# Design review: a minibinder for a TIGR02594 family protein

The binder covers a surface made almost entirely of loops on a TIGR02594 family protein from Hyphomicrobiales. Acidic and basic side chains share this surface with nonpolar patches, an accessible tryptophan and exposed backbone.

Target sequence: MADPVWLREAERHLGTREWPGRRHNPSVVTFFAKAGFAGIRDDETPWCAAFVNAVLANIHLPTTGKLTARSFLNWGKPISSAERGAIAVFRRGLSTWQGHVGFVLEADATHIILLGGNQSNAVTKAGYPRSKLLGLRWPSAS

Starting binder, 66 residues: QNFDSYDDIFRFFKRMLPGLSDDAIREKASRVYRRFQRSNGSADERFQIAEVWAAQFAEEYEEAQQ

This is the structural model for those sequences.
Amino acid sequence: MADPVWLREAERHLGTREWPGRRHNPSVVTFFAKAGFAGIRDDETPWCAAFVNAVLANIHLPTTGKLTARSFLNWGKPISSAERGAIAVFRRGLSTWQGHVGFVLEADATHIILLGGNQSNAVTKAGYPRSKLLGLRWPSAS
Amino acid sequence: QNFDSYDDIFRFFKRMLPGLSDDAIREKASRVYRRFQRSNGSADERFQIAEVWAAQFAEEYEEAQQ
Repeated sequence: MADPVWLREAERHLGTREWPGRRHNPSVVTFFAKAGFAGIRDDETPWCAAFVNAVLANIHLPTTGKLTARSFLNWGKPISSAERGAIAVFRRGLSTWQGHVGFVLEADATHIILLGGNQSNAVTKAGYPRSKLLGLRWPSAS
Repeated sequence: QNFDSYDDIFRFFKRMLPGLSDDAIREKASRVYRRFQRSNGSADERFQIAEVWAAQFAEEYEEAQQ
């Protein structure tokens, strides 16, 4: 089956990273602008949700309009299976408010591999334990 | 309207980062406040900037406790 268009759009950004020093990668700054935060001019502000929202905006799907990962818990429709292309939200740390978000690439019984922004300061593929999964979301038709 | 001063950020970080000392919170609030000075964002944008930085600082603190 063909990958969803939003996943293909996300994959175009693999390898985009923060720049060391005081210069800022304009690609990351653009993620903020596309997510609705044109006032953010750096590539150090945490950007995992900005990346996901920028991908959605680039293909004209609704965004959350937020910078927080857990904003995606209300986005689209919930699904129960870690389908390739789903948006997955993970708990981070010990709190009820920290999170991480990315696009599902693949999954097994214990882990989900995400294509995500701000993973080791870059758009990369990284695995996350299912025990920290908070939700799986899929775009709504309209 | 709200969430536009250093004190707003400091109080928010005190609540969100209870493990950090006041000196650490002052330093981190100062860094986020400087980002407000560079941004012409709305109150909502300023709060969300503070919120994502609080999450980052919380993760850094938790990792340092390992």

Every structure here, and every gain or loss in binding, is computed rather than measured.

Binder helix 3 supplies most of the starting interface, reaching from target Phe37 past Pro46 to Trp97. Helix 2 meets the target's acidic Asp42 and Glu44, and helix 1 adds binder Met16 against Trp97. Each candidate is built on the baseline, the best design so far, and compared with it.

## R35A and V52R

Against the starting design, R35A with V52R is predicted to bind far worse. No reliable complex emerges, leaving only the old contacts as a guide. Alanine cannot keep the salt bridges from binder Arg35 to target Asp42 and Glu44, while arginine puts a long, charged chain where Val52 rests on target Pro46, Leu67 and Thr68. Either could be responsible.

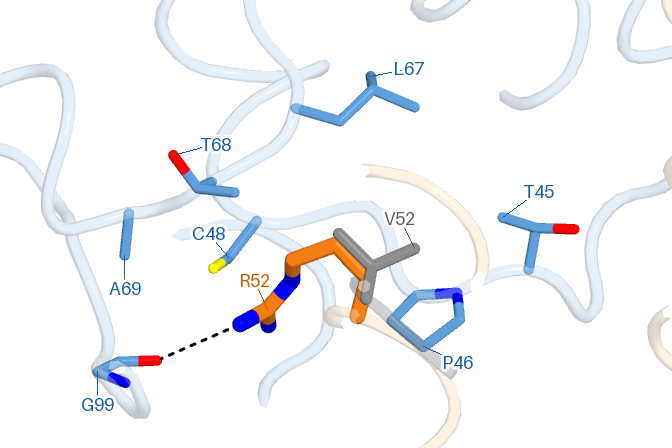
V52R near target Pro46, Leu67 and Thr68, with the old side chain gray, the new one orange and target residues blue. Each close-up shows one of several predicted models, with close polar atoms joined by dashes; the description keeps to bonds found in a majority of the models.

## R35M, A54V, A55V and A58S

Predicted binding by the R35M, A54V, A55V and A58S candidate falls far behind the baseline. Its placement on the target is uncertain. Methionine removes the charge facing the acidic loop, and the branched valines may crowd target Trp97, which lies against the original helix 3 alanines.

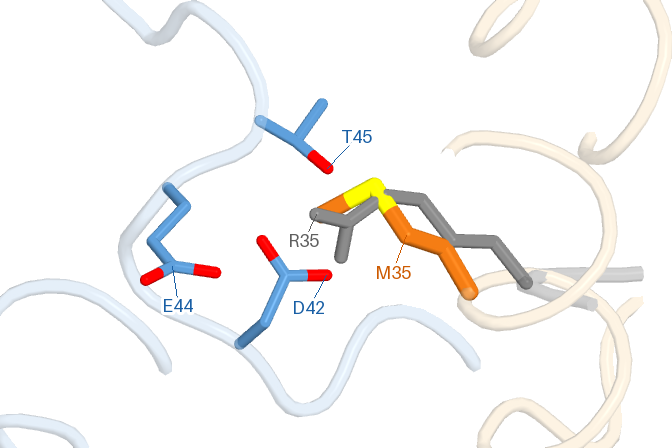
R35M beside target Asp42, Glu44 and Thr45.

## Q48R, V52Y, A54K and E59D

Q48R, V52Y, A54K and E59D modify helix 3, and expected affinity falls sharply. There is no dependable bound structure. Larger side chains may fit poorly where binder Gln48 meets target Phe37, Lys66 and Leu67, or at positions 52 and 54. Aspartate may also be too short to preserve the salt bridge from Glu59 to target Arg92.

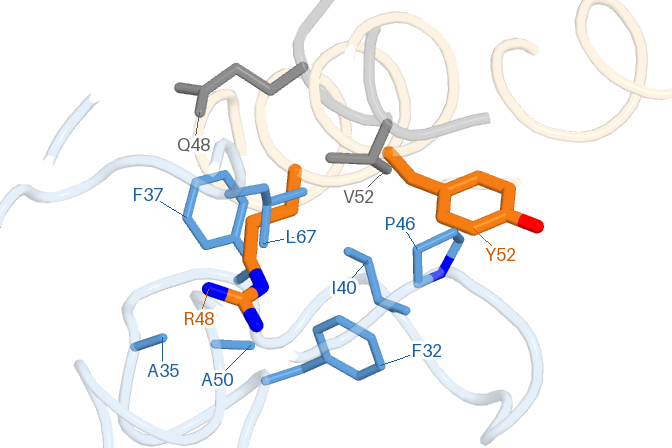
V52Y and Q48R laid onto the earlier design's pose, near target Phe37, Pro46 and Leu67.

## E45R, I49L, A54R and E62K

Relative to the baseline, E45R, I49L, A54R and E62K give a far worse prediction. The original helix 3 residues touch target Phe37, Ile40, Trp97 and Gly93, respectively. The strong shift toward positive charge is a plausible cause, but the candidate finds no clear docking position from which to judge.

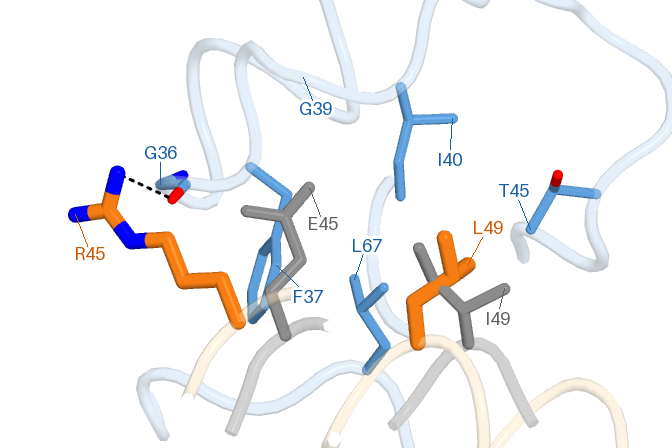
E45R and I49L near target Phe37, Ile40 and Leu67.

## E45Y and Q56V

Modelled binding with E45Y and Q56V trails the baseline by a wide margin. Binder Tyr45 stays against target Phe37 and adds a hydrogen bond to the Gly39 backbone, while Val56 keeps the contact with target Pro46. These contacts do not explain the loss.

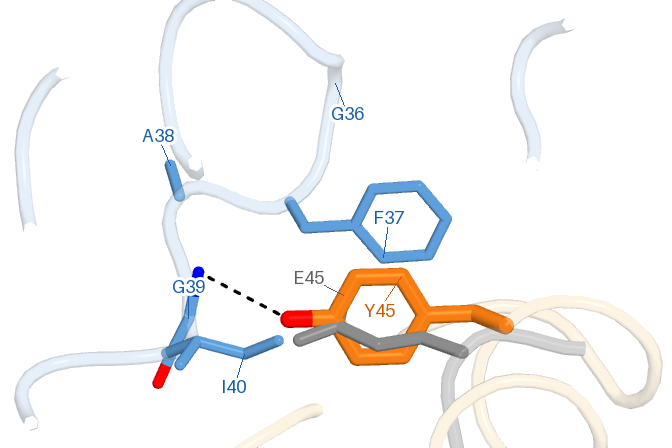
E45Y beside target Phe37, Ala38 and Gly39.

## Q48Y, W53K, A54L and E62S

With Q48Y, W53K, A54L and E62S in helix 3, computed affinity drops steeply. No trustworthy arrangement of the complex results. Binder Trp53 normally lies across target Glu44, Thr45 and Pro46 and hydrogen-bonds to Thr45. Lysine lacks its broad ring, a likely cost, although the other substitutions may contribute.

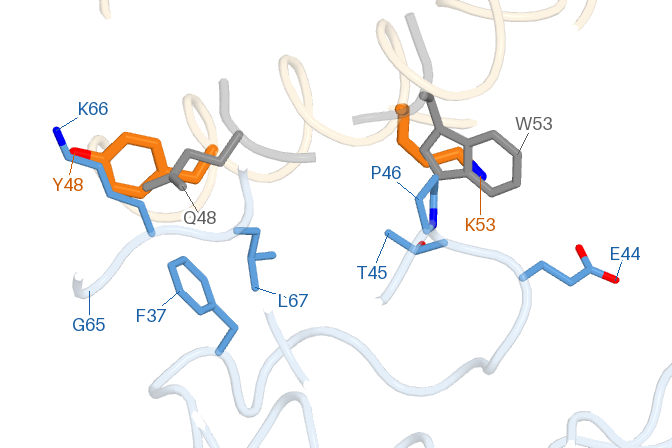
Q48Y and W53K with target Phe37, Thr45, Pro46 and Leu67.

## E45D and Q48E

Compared with the baseline, E45D with Q48E is predicted to bind worse. Binder Asp45 still touches target Phe37, and Glu48 keeps the glutamine's contacts while adding a salt bridge to target Lys66. That bridge may not repay the cost of partly burying a charge beside Phe37 and Leu67.

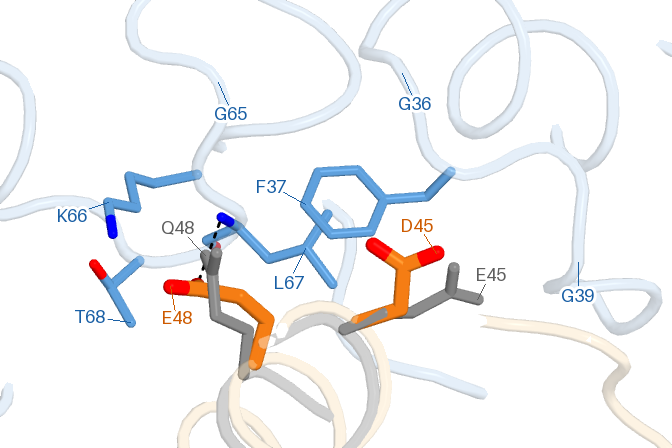
Q48E and E45D near target Phe37, Lys66 and Leu67.

## G41M and I49T

Predicted binding by the G41M and I49T candidate surpasses the baseline, and both substitutions are carried forward. In the loop before helix 3, Gly41 has no steady partner, whereas Met41 lies against target Gly39 and Ile40. Thr49 only grazes Ile40, on which the isoleucine rests, and binder Glu45 gains hydrogen bonds to the target backbone at Ala38 and Gly39. Methionine may take over the nonpolar contact while threonine makes room, but their effects are not separated.

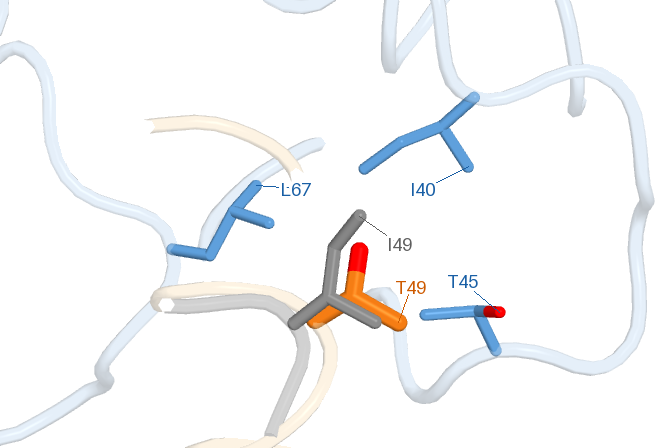
I49T among target Ile40, Thr45 and Leu67.

## M16L, R35N, M41S and Q56E

When the binder takes M16L, R35N, M41S and Q56E, its expected affinity falls a long way. Leu16 still meets target Trp97, and Glu56 gains a salt bridge to target Arg92. However, Asn35 loses the bridges to the acidic loop, Ser41 scarcely reaches target Gly39, and binder Trp53 loses its hydrogen bond to Thr45. These losses seem to outweigh the new charge pair.

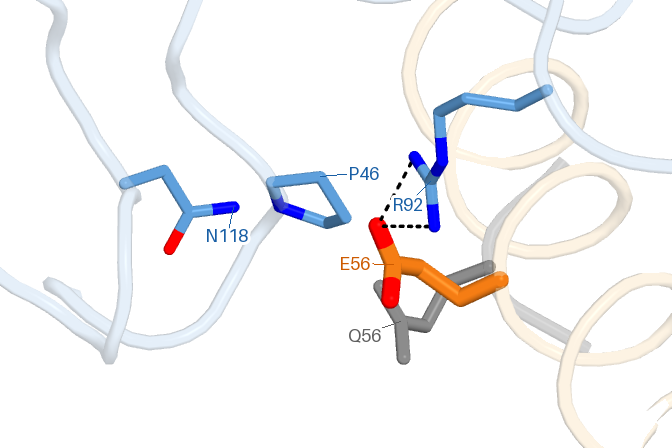
Q56E with target Pro46, Arg92 and Asn118.

## R35K and E59T

Set against the baseline, R35K with E59T is predicted to bind better and becomes the new baseline. Lys35 preserves the salt bridges to target Asp42 and Glu44 and also settles against Asp42. Thr59 trades the bridge to target Arg92 for side-chain and backbone hydrogen bonds to target Gln98. Binder Glu62 also bonds to Gln98, and Ser39 to the target's Gly39 backbone. The gain could come from either site.

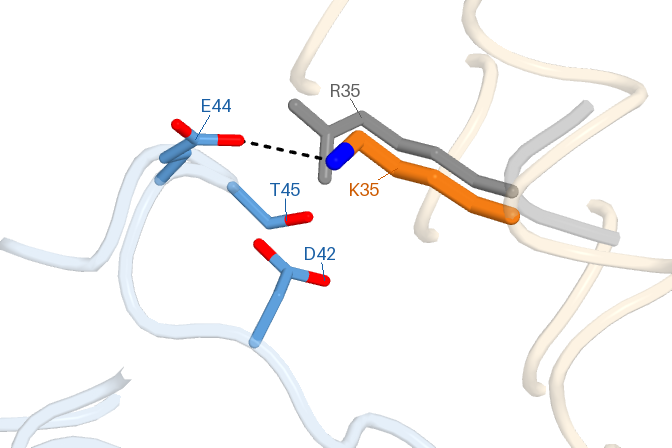
R35K facing target Asp42, Glu44 and Thr45.

## E45M and A55S

Computed binding for E45M with A55S lags far behind the baseline. Met45 keeps the contact with target Phe37 but loses the glutamate's hydrogen bonds to the Ala38 and Gly39 backbone. Ser55 touches target Trp97 as alanine does, and binder Lys35 no longer nestles against Asp42. The lost backbone bonds are the most visible explanation, though serine may share the blame.

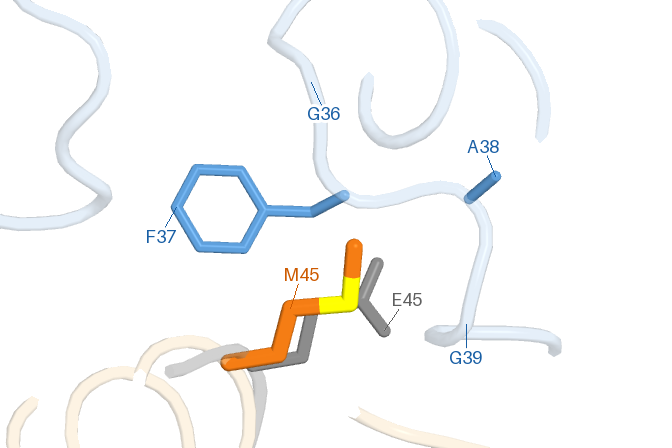
E45M alongside target Phe37, Ala38 and Gly39.

## S39Y, E45D, A55D and E62Q

Through S39Y, E45D, A55D and E62Q, predicted affinity rises, and all four join the baseline. On helix 2, Tyr39 exchanges the serine's bond to target Gly39 for contact with Arg41 and Asp42. Binder Asp45 holds the Gly39 backbone but leaves Phe37 and Ala38. Gln62 keeps its bond to target Gln98 while releasing Gly93 and Leu94.

Binder Asp55 retains the alanine's contact with target Trp97, and adds a salt bridge to Arg92, contact with Gln98 and a hydrogen bond to the Gly99 backbone. Binder Gln56 and Thr59 now bond to Arg92 too. This polar network plausibly helps, although no substitution is tested alone.

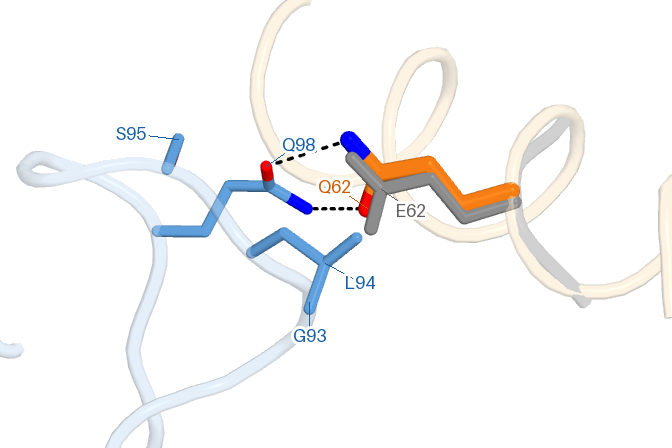
E62Q near target Gly93, Leu94 and Gln98.

## A54L and D55Q

Next to the baseline, A54L with D55Q gives a worse prediction. Leu54 remains on target Trp97. Neutral Gln55 bonds to the Trp97 backbone instead of Gly99 and loses the salt bridge to target Arg92, whose hydrogen bonds to binder Gln56 and Thr59 also disappear. This suggests that Asp55 holds the arginine in place for its neighbours.

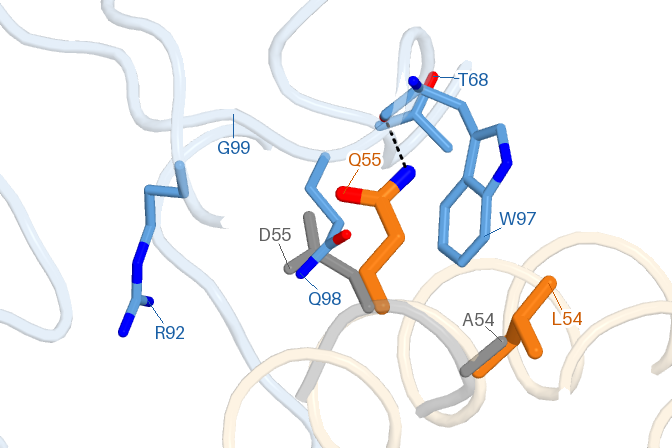
D55Q and A54L with target Arg92, Trp97 and Gly99.

## T49M and V52F

Expected binding by the T49M and V52F candidate falls far short of the baseline. No credible complex is available to inspect. Binder Thr49 only brushes target Ile40, and Val52 fits against target Pro46 and Leu67, so enlarging both may hold helix 3 off the surface.

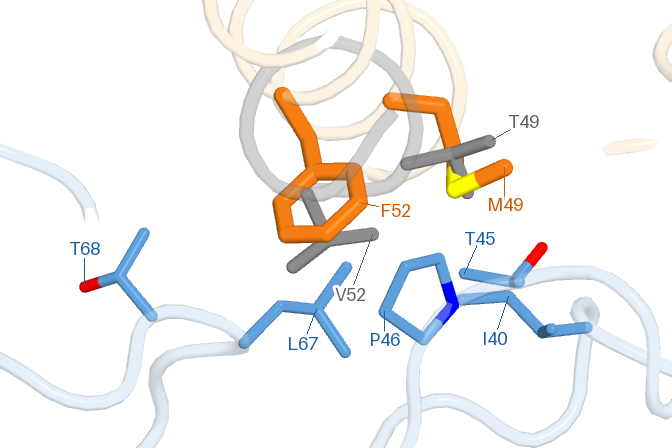
V52F and T49M near target Ile40, Pro46 and Leu67.

## A54S and D55P

A54S and D55P alter the binder beside target Trp97, and modelled affinity drops heavily. The bound arrangement is unresolved. Proline removes the carboxylate that pairs with target Arg92 and probably distorts helix 3, since it lacks the amide hydrogen a helix uses. Serine also makes a nonpolar contact more polar.

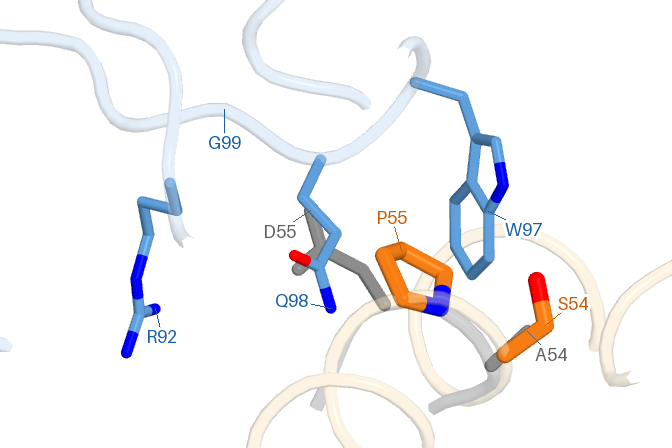
D55P and A54S beside target Arg92, Trp97 and Gln98.

## Y39R, M41Q, D45E and Q48M

Against the baseline, Y39R, M41Q, D45E and Q48M are predicted to make binding far worse. Arg39 loses the tyrosine's hold on target Arg41 and Asp42. Gln41 bonds to target Gly39 but leaves Ile40, and Met48 keeps its neighbours without the hydrogen bond to the target's Leu67 backbone. Glu45 regains target Phe37 and Ala38, apparently too little to compensate.

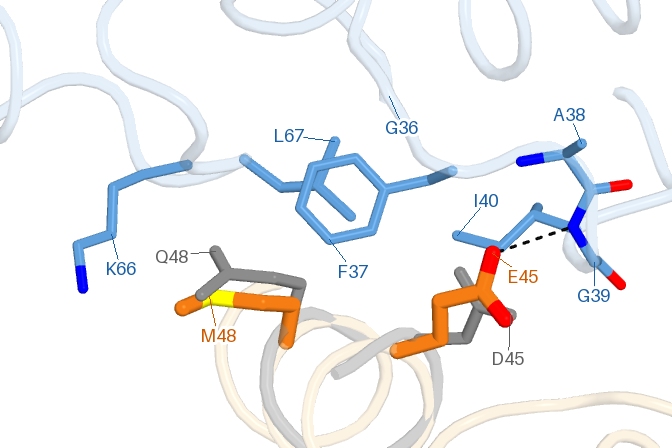
D45E and Q48M near target Phe37, Gly39 and Leu67.

## D55E and T59Q

Computed binding with D55E and T59Q is far weaker than the baseline's. Glu55 still reaches target Trp97, Gln98 and Gly99 but makes no salt bridge to Arg92. Gln59 keeps a bond to Gln98, yet neither it nor binder Gln56 hydrogen-bonds to Arg92. Side-chain length therefore seems to matter here as well as charge.

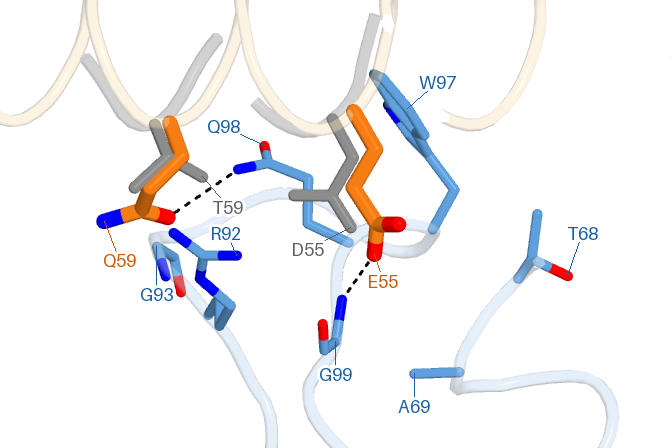
D55E and T59Q among target Arg92, Trp97, Gln98 and Gly99.

## E51I, A54I, D55E and Q62E

With the binder modified by E51I, A54I, D55E and Q62E, predicted affinity falls greatly. Ile51 and Ile54 keep their respective contacts with target Thr68 and Trp97, and Glu62 moves from target Gln98 back to Gly93 and Leu94. Glu55 lacks the links to target Arg92 and Gly99, and binder Ala58 loses Gln98. Replacing Asp55 is again a likely contributor.

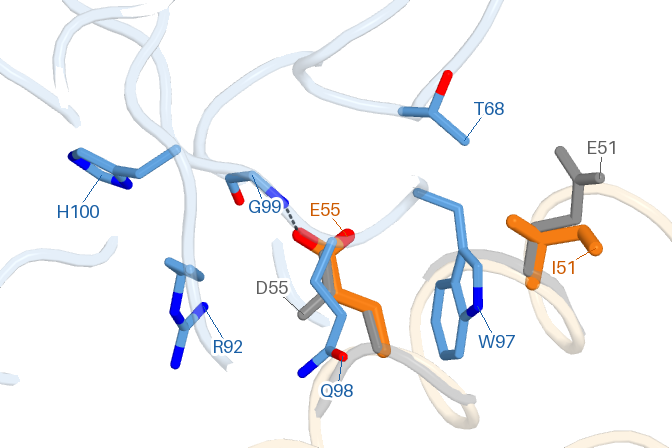
D55E and E51I with target Thr68, Arg92 and Trp97.

## The resulting design

The best design carries R35K, S39Y, G41M, E45D, I49T, A55D, E59T and E62Q. It is predicted to bind far better than the start, with a well-defined modelled interface.

Final sequence: QNFDSYDDIFRFFKRMLPGLSDDAIREKASRVYRKFQRYNMSADDRFQTAEVWADQFATEYQEAQQ

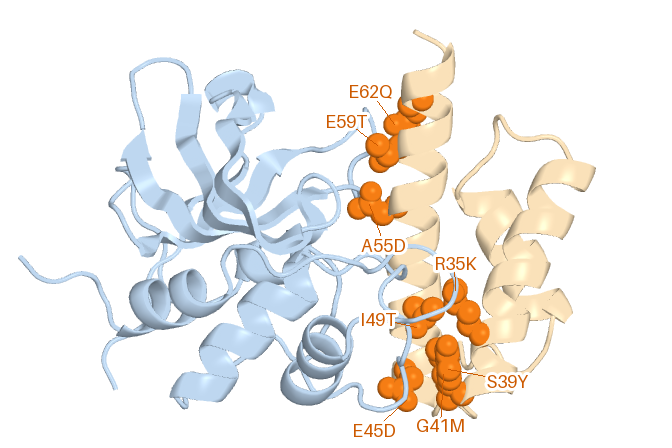
The whole final complex, with the target pale blue, the binder pale orange and side chains that differ from the start as orange spheres.

## What this target wants from a binder

Because the substitutions come in groups, preferences at single positions are inferences. At the centre of helix 3, the predictions favor compact Val52 against target Pro46 and Leu67, aromatic Trp53 over target Glu44 to Pro46, and neutral Gln48 bonding to the Leu67 backbone. Small alanines at binder positions 54 and 58 join Met16 around target Trp97.

Near target Arg92 and Gln98, they favor a short acid at binder position 55, supported by neutral hydrogen-bonding side chains at 56, 59 and 62. Along the target loop from Gly39 to Glu44, they favor a positive charge at binder position 35, an aromatic ring at 39, methionine at 41 paired with threonine at 49, and an acid at 45 that bonds to the backbone.

The predictions disfavor candidates that add bulk at binder positions 52 or 54, remove the charge at 35 or the acid at 45, lengthen or neutralize Asp55, or put proline in helix 3. An added salt bridge is no guarantee of better predicted binding, so it is best judged together with the contacts around it.